Q: The target is a Tox-URI2 domain-containing protein, possibly just one domain of it: MLRQRSKIRVSLDDKPAEGYSLRDSETGEVQKYGETTRGERRFGTQKRYSKKYMKENKVDYQKEATGTKKEMHEWQHQKIREYKKVNGRRPPKNKNDY

The starting binder is a nanobody, numbered sequentially along its chain: QVQLQESGGGLVQAGGSLRLSCAASRSIDILDEINWYRQPPGMQRELVATIERDGDTDYADSVKGRFTISRDRARNTVYLQMNSLKPEDTGVYYCNAELIDYDRRILDIYWGQGTQVTVSS

Computed backbone of the complex, before any changes:
Amino acid sequence: MLRQRSKIRVSLDDKPAEGYSLRDSETGEVQKYGETTRGERRFGTQKRYSKKYMKENKVDYQKEATGTKKEMHEWQHQKIREYKKVNGRRPPKNKNDY
Amino acid sequence: QVQLQESGGGLVQAGGSLRLSCAASRSIDILDEINWYRQPPGMQRELVATIERDGDTDYADSVKGRFTISRDRARNTVYLQMNSLKPEDTGVYYCNAELIDYDRRILDIYWGQGTQVTVSS
């Protein structure tokens, strides 16, 4: 009857991911919007940025959305565009609008 | 294609230890991550431990400090060392691996057949 499947193929765009902000540790102001598959959703602790990086750059990680990798990429673009509309520039640590 | 085979399960008393092995049919260096999942009786499969291609590891809170994931590249094998076992650790343990093809935007997910771990009081 059934052949047991040991392999599953899916679109990379369907991999679970989360959208996040990096925020200035003192002011709370957004420094970056991003998406990652190494977020808090898997184990409760984000692995996208080292503790050293966050301390040296004086930022805190904040999870803001969950979804697929595709959805979070689109979420990231929307957040950057919204920020730019209000502030007249991209968040300081975002290299482009996408 | 990668085939994964788990071994090392069995019956153990609470407080005891077991070492699970996951043998891969190909070099584990090509895999983006290798995971251990478990399925307790009557429950959903849950992620227990991860080792990524760069060697970064992570663990579910319920096993931190008790379980260690490691790899032996020469033997194409990943291990789960399980210490201080509890009855709630009982379940079928599965090895899982992921391989990403960035050009085609494909994620291949490989599963082993599972190995039973039973922890008695």
């Amino acid at each position: 009857m059934l052949r047991q499947r040991s392999k599953i193929r899916v679109s990379l765009d369907d991999k679970p991911a989360e959208g996040y902000s990096l925020r200035d540790s003192e002011t709370g102001e957004v420094q970056k919007y991003g998406e990652t598959t190494r977020g808090e959703r898997r184990f409760g602790t984000q692995k996208r940025y080292s503790k050293k990086y966050m301390k040296e750059n004086k930022v805190d990680y904040q999870k803001e959305a969950t979804g697929t990798k595709k959805e979070m990429h689109e979420w990231q673009h929307q957040k950057i565009r919204e920020y730019k509309k209000v502030n007249g520039r991209r968040p300081p640590k975002n290299k482009n609008d996408y | 294609q990668v085939q994964l085979q788990e071994s090392g399960g069995g019956l153990v008393q609470a407080g005891g230890s077991l070492r699970l092995s996951c043998a891969a049919s190909r070099s584990i260096d090509i895999l983006d991550e290798i995971n251990w999942y478990r399925q307790p009786p009557g429950m959903q499969r849950e992620l227990v431990a991860t080792i990524e291609r760069d060697g970064d590891t992570d663990y579910a809170d319920s096993v931190k400090g008790r379980f260690t994931i490691s790899r032996d590249r020469a033997r194409n094998t990943v291990y789960l060392q399980m210490n201080s076992l509890k009855p709630e650790d009982t379940g079928v343990y599965y090895c899982n691996a992921e391989l990403i093809d960035y050009d085609r935007r494909i994620l291949d997910i490989y599963w082993g057949q599972g190995t039973q771990v039973t922890v008695s009081s």

A: All structures here are computed, and each change's effect on binding is inferred from those predictions rather than measured.

Q: In the starting template, binder E33 in CDR1 forms a salt bridge with target R42, and E52 in CDR2 packs and pairs with target R38. Is E33W/E52D a predicted upgrade?

A: No, it's a predicted downgrade. W33 lies against target R38, R42 and K47, while D52 only grazes K47. Binder E98 picks up R42, but D56 loses its bridge to R38. Added bulk may not repay the disrupted charge pairs in this basic patch.

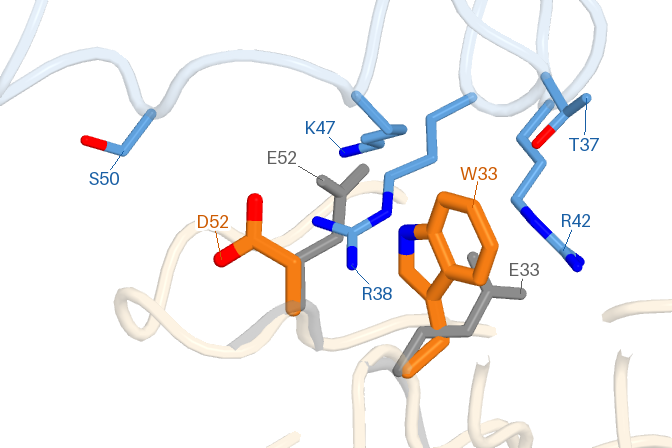
E33W/E52D near target R38, R42 and K47, with old side chains gray, new ones orange and target residues blue. In every panel, a dashed line is a polar contact in that particular model; the text follows the consensus of the predictions, so the two can differ.

Q: In CDR3, L107 makes a backbone hydrogen bond with target V10 and packs on V10 and K15, while Y110 rests on target K7. Claim: L107H/Y110D binds better than the template. Agree or disagree?

A: Disagree; it is predicted to bind far worse. No reliable pose emerges, so the new contacts are unknown. Polar replacements may strip away packing along the target's strand, though either change could be responsible.

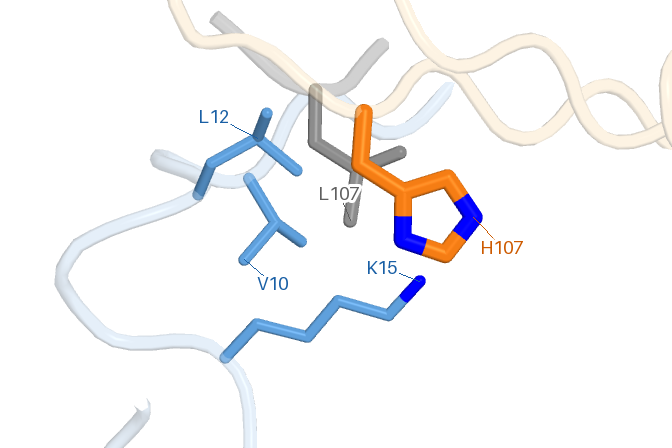
L107H with target V10, L12 and K15.

Q: D58 in CDR2 sits against target F43 and K47, and E98 in CDR3 pairs with target K15. Does D58G/E98D improve the fit?

A: No, predicted binding worsens. D98 keeps the salt bridge, but G58 hardly reaches either neighbor, and binder A60 loses contact with F43. Thinner packing around that aromatic ring is a plausible cause, although the shorter acid at 98 may contribute.

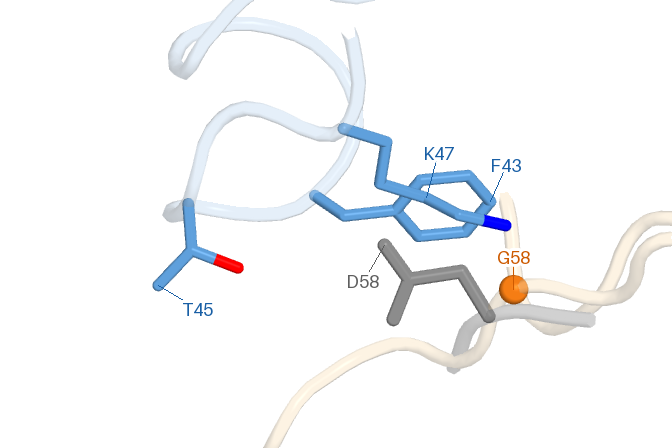
D58G with target F43, T45 and K47.

Q: Binder E52 has both packing and a salt bridge with target R38. Does E52W make the binder stick better?

A: Yes, predicted binding improves greatly, and this variant becomes the template. W52 packs on R38, and binder E33 gains a salt bridge with target K15. A broad aromatic ring can lie along an arginine's chain and flat, charged tip, which may be worth more here than the lost charge pair.

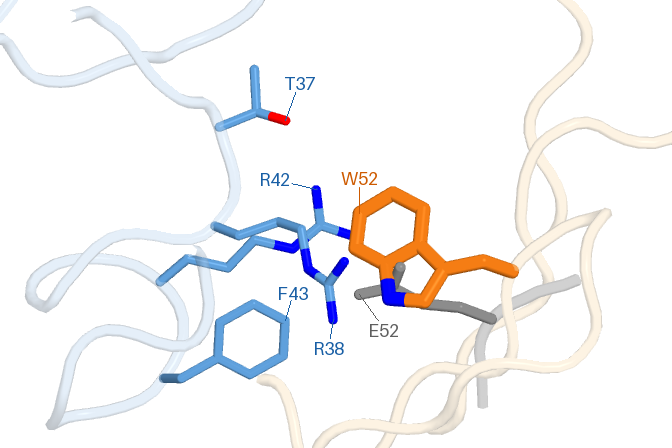
E52W with target T37, R38, R42 and F43.

Q: D56 in CDR2 pairs with target R38. R105 in CDR3 has a backbone hydrogen bond to target L12 and a salt bridge with D13. Does D56Y/R105E undermine what the template does well?

A: Yes, severely, by the prediction. Y56 packs on target K47 in place of the R38 bridge, and binder T50 loses contact with target F43. E105 keeps the backbone bond but puts a negative charge beside D13. That repulsion is a likely culprit, though the changes are not separated.

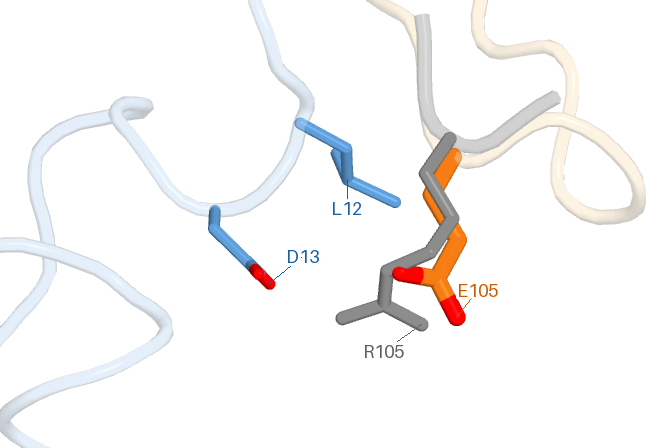
R105E with target L12 and D13.

Q: N35 in CDR1 hydrogen-bonds to target R42, and I106 in CDR3 packs on target R9. Say what N35D/I106W does to the interaction.

A: Nothing notable; the modelled interaction holds, and the template stays. D35 forms a salt bridge with R42, W106 still packs on R9, and binder R104 no longer sits near R9's like charge. Both replacements seem to do their predecessors' jobs, though opposing effects could also cancel.

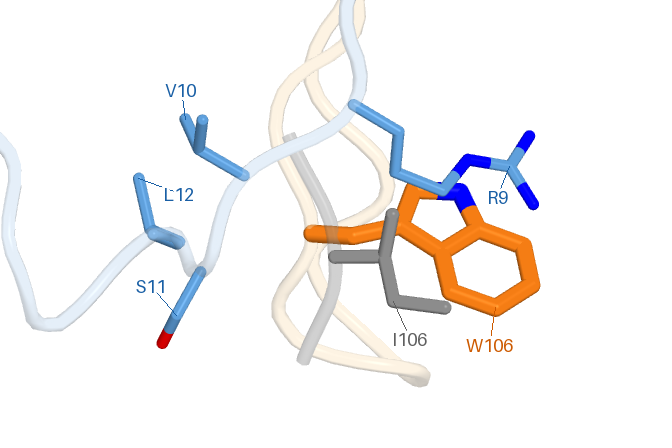
I106W with target R9, V10, S11 and L12.

Q: L31 in CDR1 has no consistent contact with the target, while W52 lies on target R38. Is L31F/W52E an upgrade?

A: No, it's a large predicted downgrade. F31 finds no lasting partner either, E52 only brushes R38, and binder E33 loses its bridge to target K15. This reverses the earlier favorable change, so losing the tryptophan probably explains much of the drop.

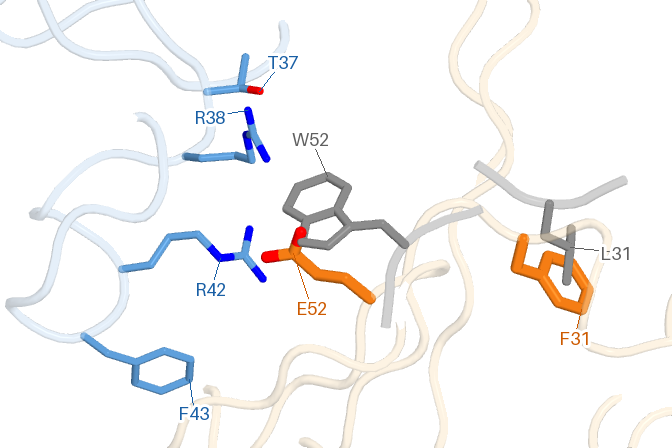
L31F/W52E with target T37, R38, R42 and F43.

Q: Y59 in CDR2 makes only glancing contact with target F43. Claim: Y59F is a better binder. Agree or disagree?

A: Disagree; predicted binding is far worse. F59 still only skims F43. Binder N35 loses its hydrogen bond to target R42, which gains a salt bridge with binder E98. These contacts don't explain why removing a hydroxyl costs so much.

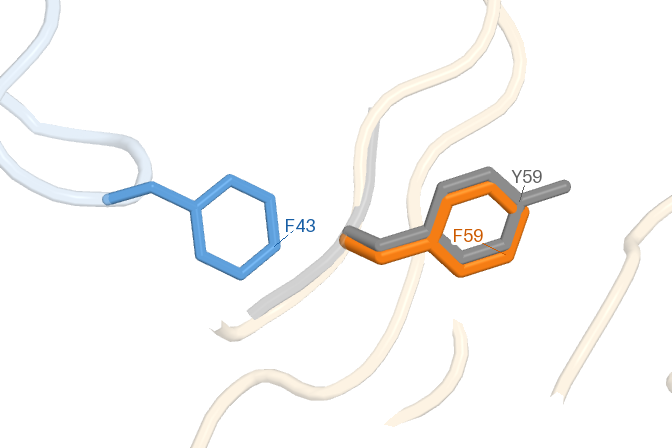
Y59F with target F43.

Q: In CDR3, I100 packs on target L12 and Y110 on target K7. Does I100V/Y110R improve complementarity?

A: No, predicted binding is about unchanged, so neither change is kept. V100 and R110 retain that packing, though R110 is near the like charge of target R9. Binder R45 gains a hydrogen bond to target Q4, and binder I109 packs on target I8, while binder D108 stops packing on K7. The gains and losses may balance.

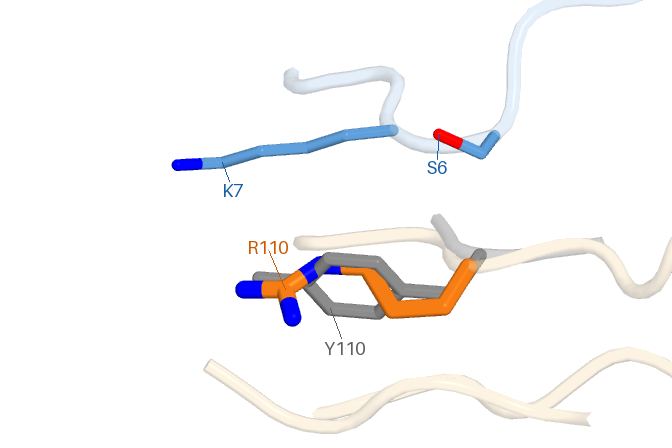
Y110R with target S6 and K7.

Q: Binder R105 bonds to the backbone of target L12 and pairs with D13. Does R105N help the binder stick?

A: No, it makes predicted binding worse. N105 keeps the backbone bond, packs on target L12 and K69, and hydrogen-bonds to D13. The pose shifts: binder W52 moves from target R38 to Y49, binder E33 trades target K15 for R38 and K47, and binder T50 leaves target F43. The positive charge at 105 may help hold the whole arrangement in place.

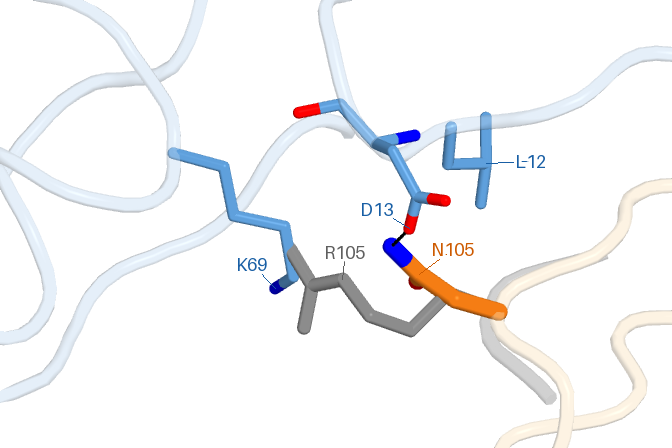
R105N with target L12, D13 and K69.

Q: Binder W52 packs on target R38, and I109 in CDR3 makes a backbone hydrogen bond with target I8. Does W52E/I109L undermine the template?

A: Yes, the predicted loss is large. E52 forms a salt bridge with R38, and L109 keeps the backbone bond and adds packing on I8, but binder E33 again loses target K15. Even with its charge paired, glutamate appears a poor substitute for tryptophan at 52.

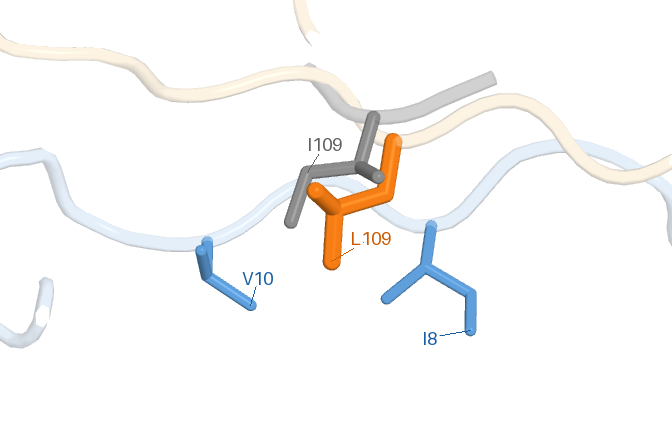
I109L with target I8 and V10.

Q: Binder N35 hydrogen-bonds to target R42. Say what N35W does to the interaction.

A: It loosens the modelled interaction sharply. W35 packs on R42 without the hydrogen bond. Binder D58 gains a salt bridge with target K47, but binder E33 and T50 lose target K15 and F43, respectively. Since aspartate was tolerated here in a paired change, this spot probably needs a small polar partner for R42.

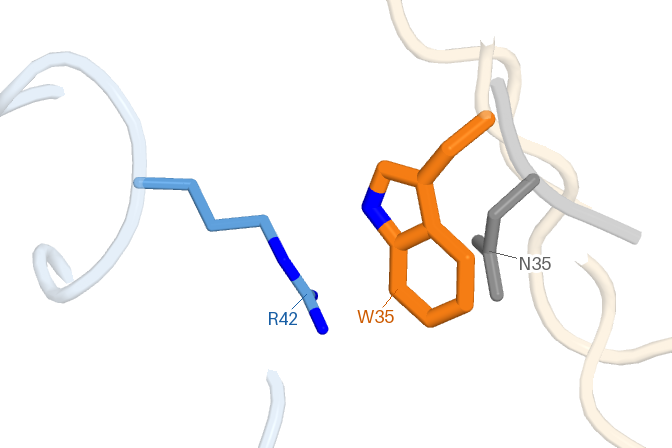
N35W with target R42.

Q: Binder D58 rests on target F43 and K47. Binder L107 bonds to the backbone of target V10 and packs on V10 and K15. Is D58E/L107M an upgrade?

A: No, it's a steep predicted downgrade. Both replacements keep those contacts, and E58 adds a salt bridge with K47. The contacts don't account for the drop; the longer side chains may simply fit less well.

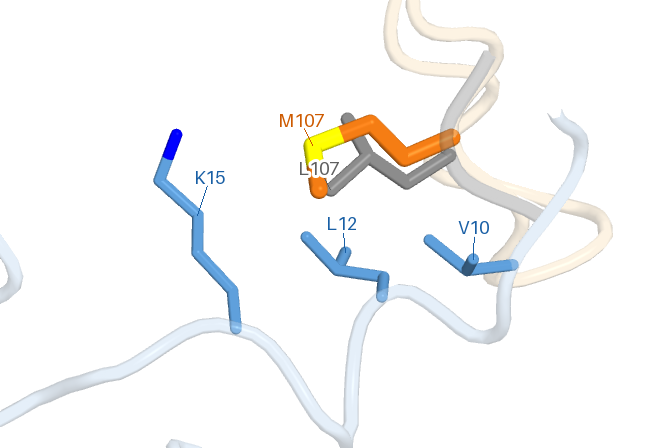
L107M with target V10, L12 and K15.

Q: Binder D56 pairs with target R38, and Y102 in CDR3 packs on target L12. Claim: D56G/Y102F binds better. Agree or disagree?

A: Disagree; it is expected to bind worse. F102 still packs on L12, but G56 has no persistent contact, and binder T50 loses target F43. Giving up a salt bridge with nothing in return may be the cost, though the missing hydroxyl at 102 could matter too.

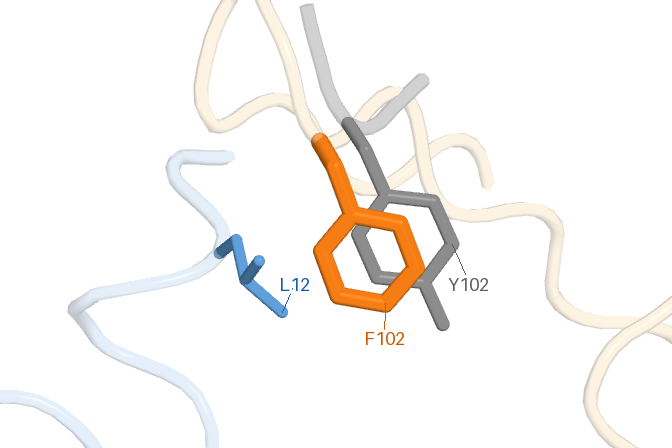
Y102F with target L12.

Q: Binder E33 forms salt bridges with target K15 and R42. Does E33L improve the fit?

A: No, predicted binding worsens greatly. L33 makes no stable contact, and binder T50 again loses target F43. Leucine cannot answer either positive charge, which suggests that the acid at 33 ties these parts of the target's surface to the binder.

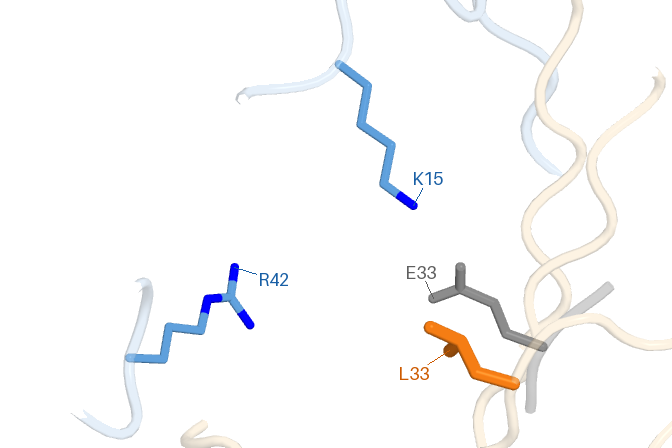
E33L with target K15 and R42.

Q: Binder D56 has its salt bridge with target R38, and binder I109 its backbone bond with target I8. Does D56W/I109R make the binder stick better?

A: Yes, it improves predicted binding and becomes the template. W56 packs on target K47, Y49 and S50, R109 keeps the backbone bond, and binder L107 gains contact with target L12. Tryptophan's wider coverage may repay the lost bridge, but neither change is tested alone.

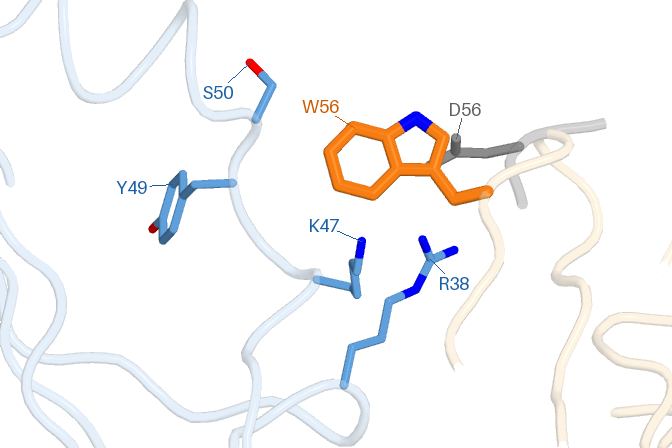
D56W with target R38, K47, Y49 and S50.

Q: Which design is best overall?

A: E52W/D56W/I109R, which has a confidently modelled interface and is predicted to bind far better than the start: QVQLQESGGGLVQAGGSLRLSCAASRSIDILDEINWYRQPPGMQRELVATIWRDGWTDYADSVKGRFTISRDRARNTVYLQMNSLKPEDTGVYYCNAELIDYDRRILDRYWGQGTQVTVSS

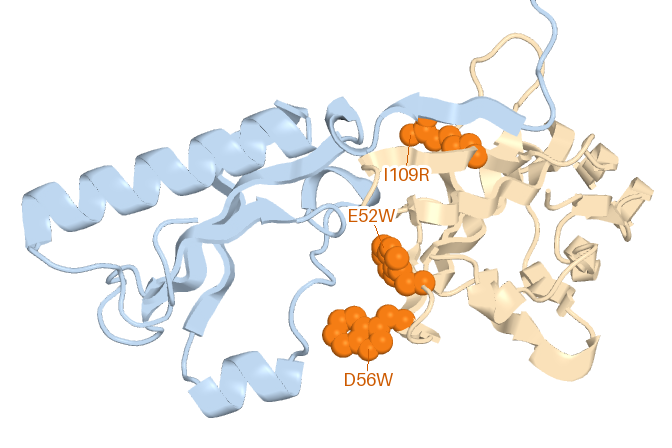
The whole final complex, with the target pale blue, the binder pale orange and side chains that differ from the start as orange spheres.

Q: What does this target want from a binder?

A: The predictions favor a binder that pairs with the target's strand and covers its basic patch. Binder residues 105, 107, 109 and 111 make backbone hydrogen bonds with target L12, V10, I8 and S6. Around that pairing, the best design has I100, Y102 and L107 against target L12, and D108 pairing with target K7 and R9. A positive side chain at binder 105 is favored opposite target D13.

At the basic patch, the clearest predicted gain comes from tryptophan at binder 52, which in the final design lies on target R38, R42 and K47. Tryptophan at 56 extends the coverage to target Y49 and S50, though its gain is shared with I109R. The predictions also favor an acid at binder 33 for target K15 and R42, and a small polar residue at 35 for R42. Binder L47, T50, D58 and A60 surround target F43.

They argue against hydrophobic replacements at binder 33 or 35, losing the positive charge at 105, and removing the hydroxyl of Y59. Replacing D58 or L107 also fares poorly, though only in paired changes. An extra salt bridge does not by itself ensure better predicted binding.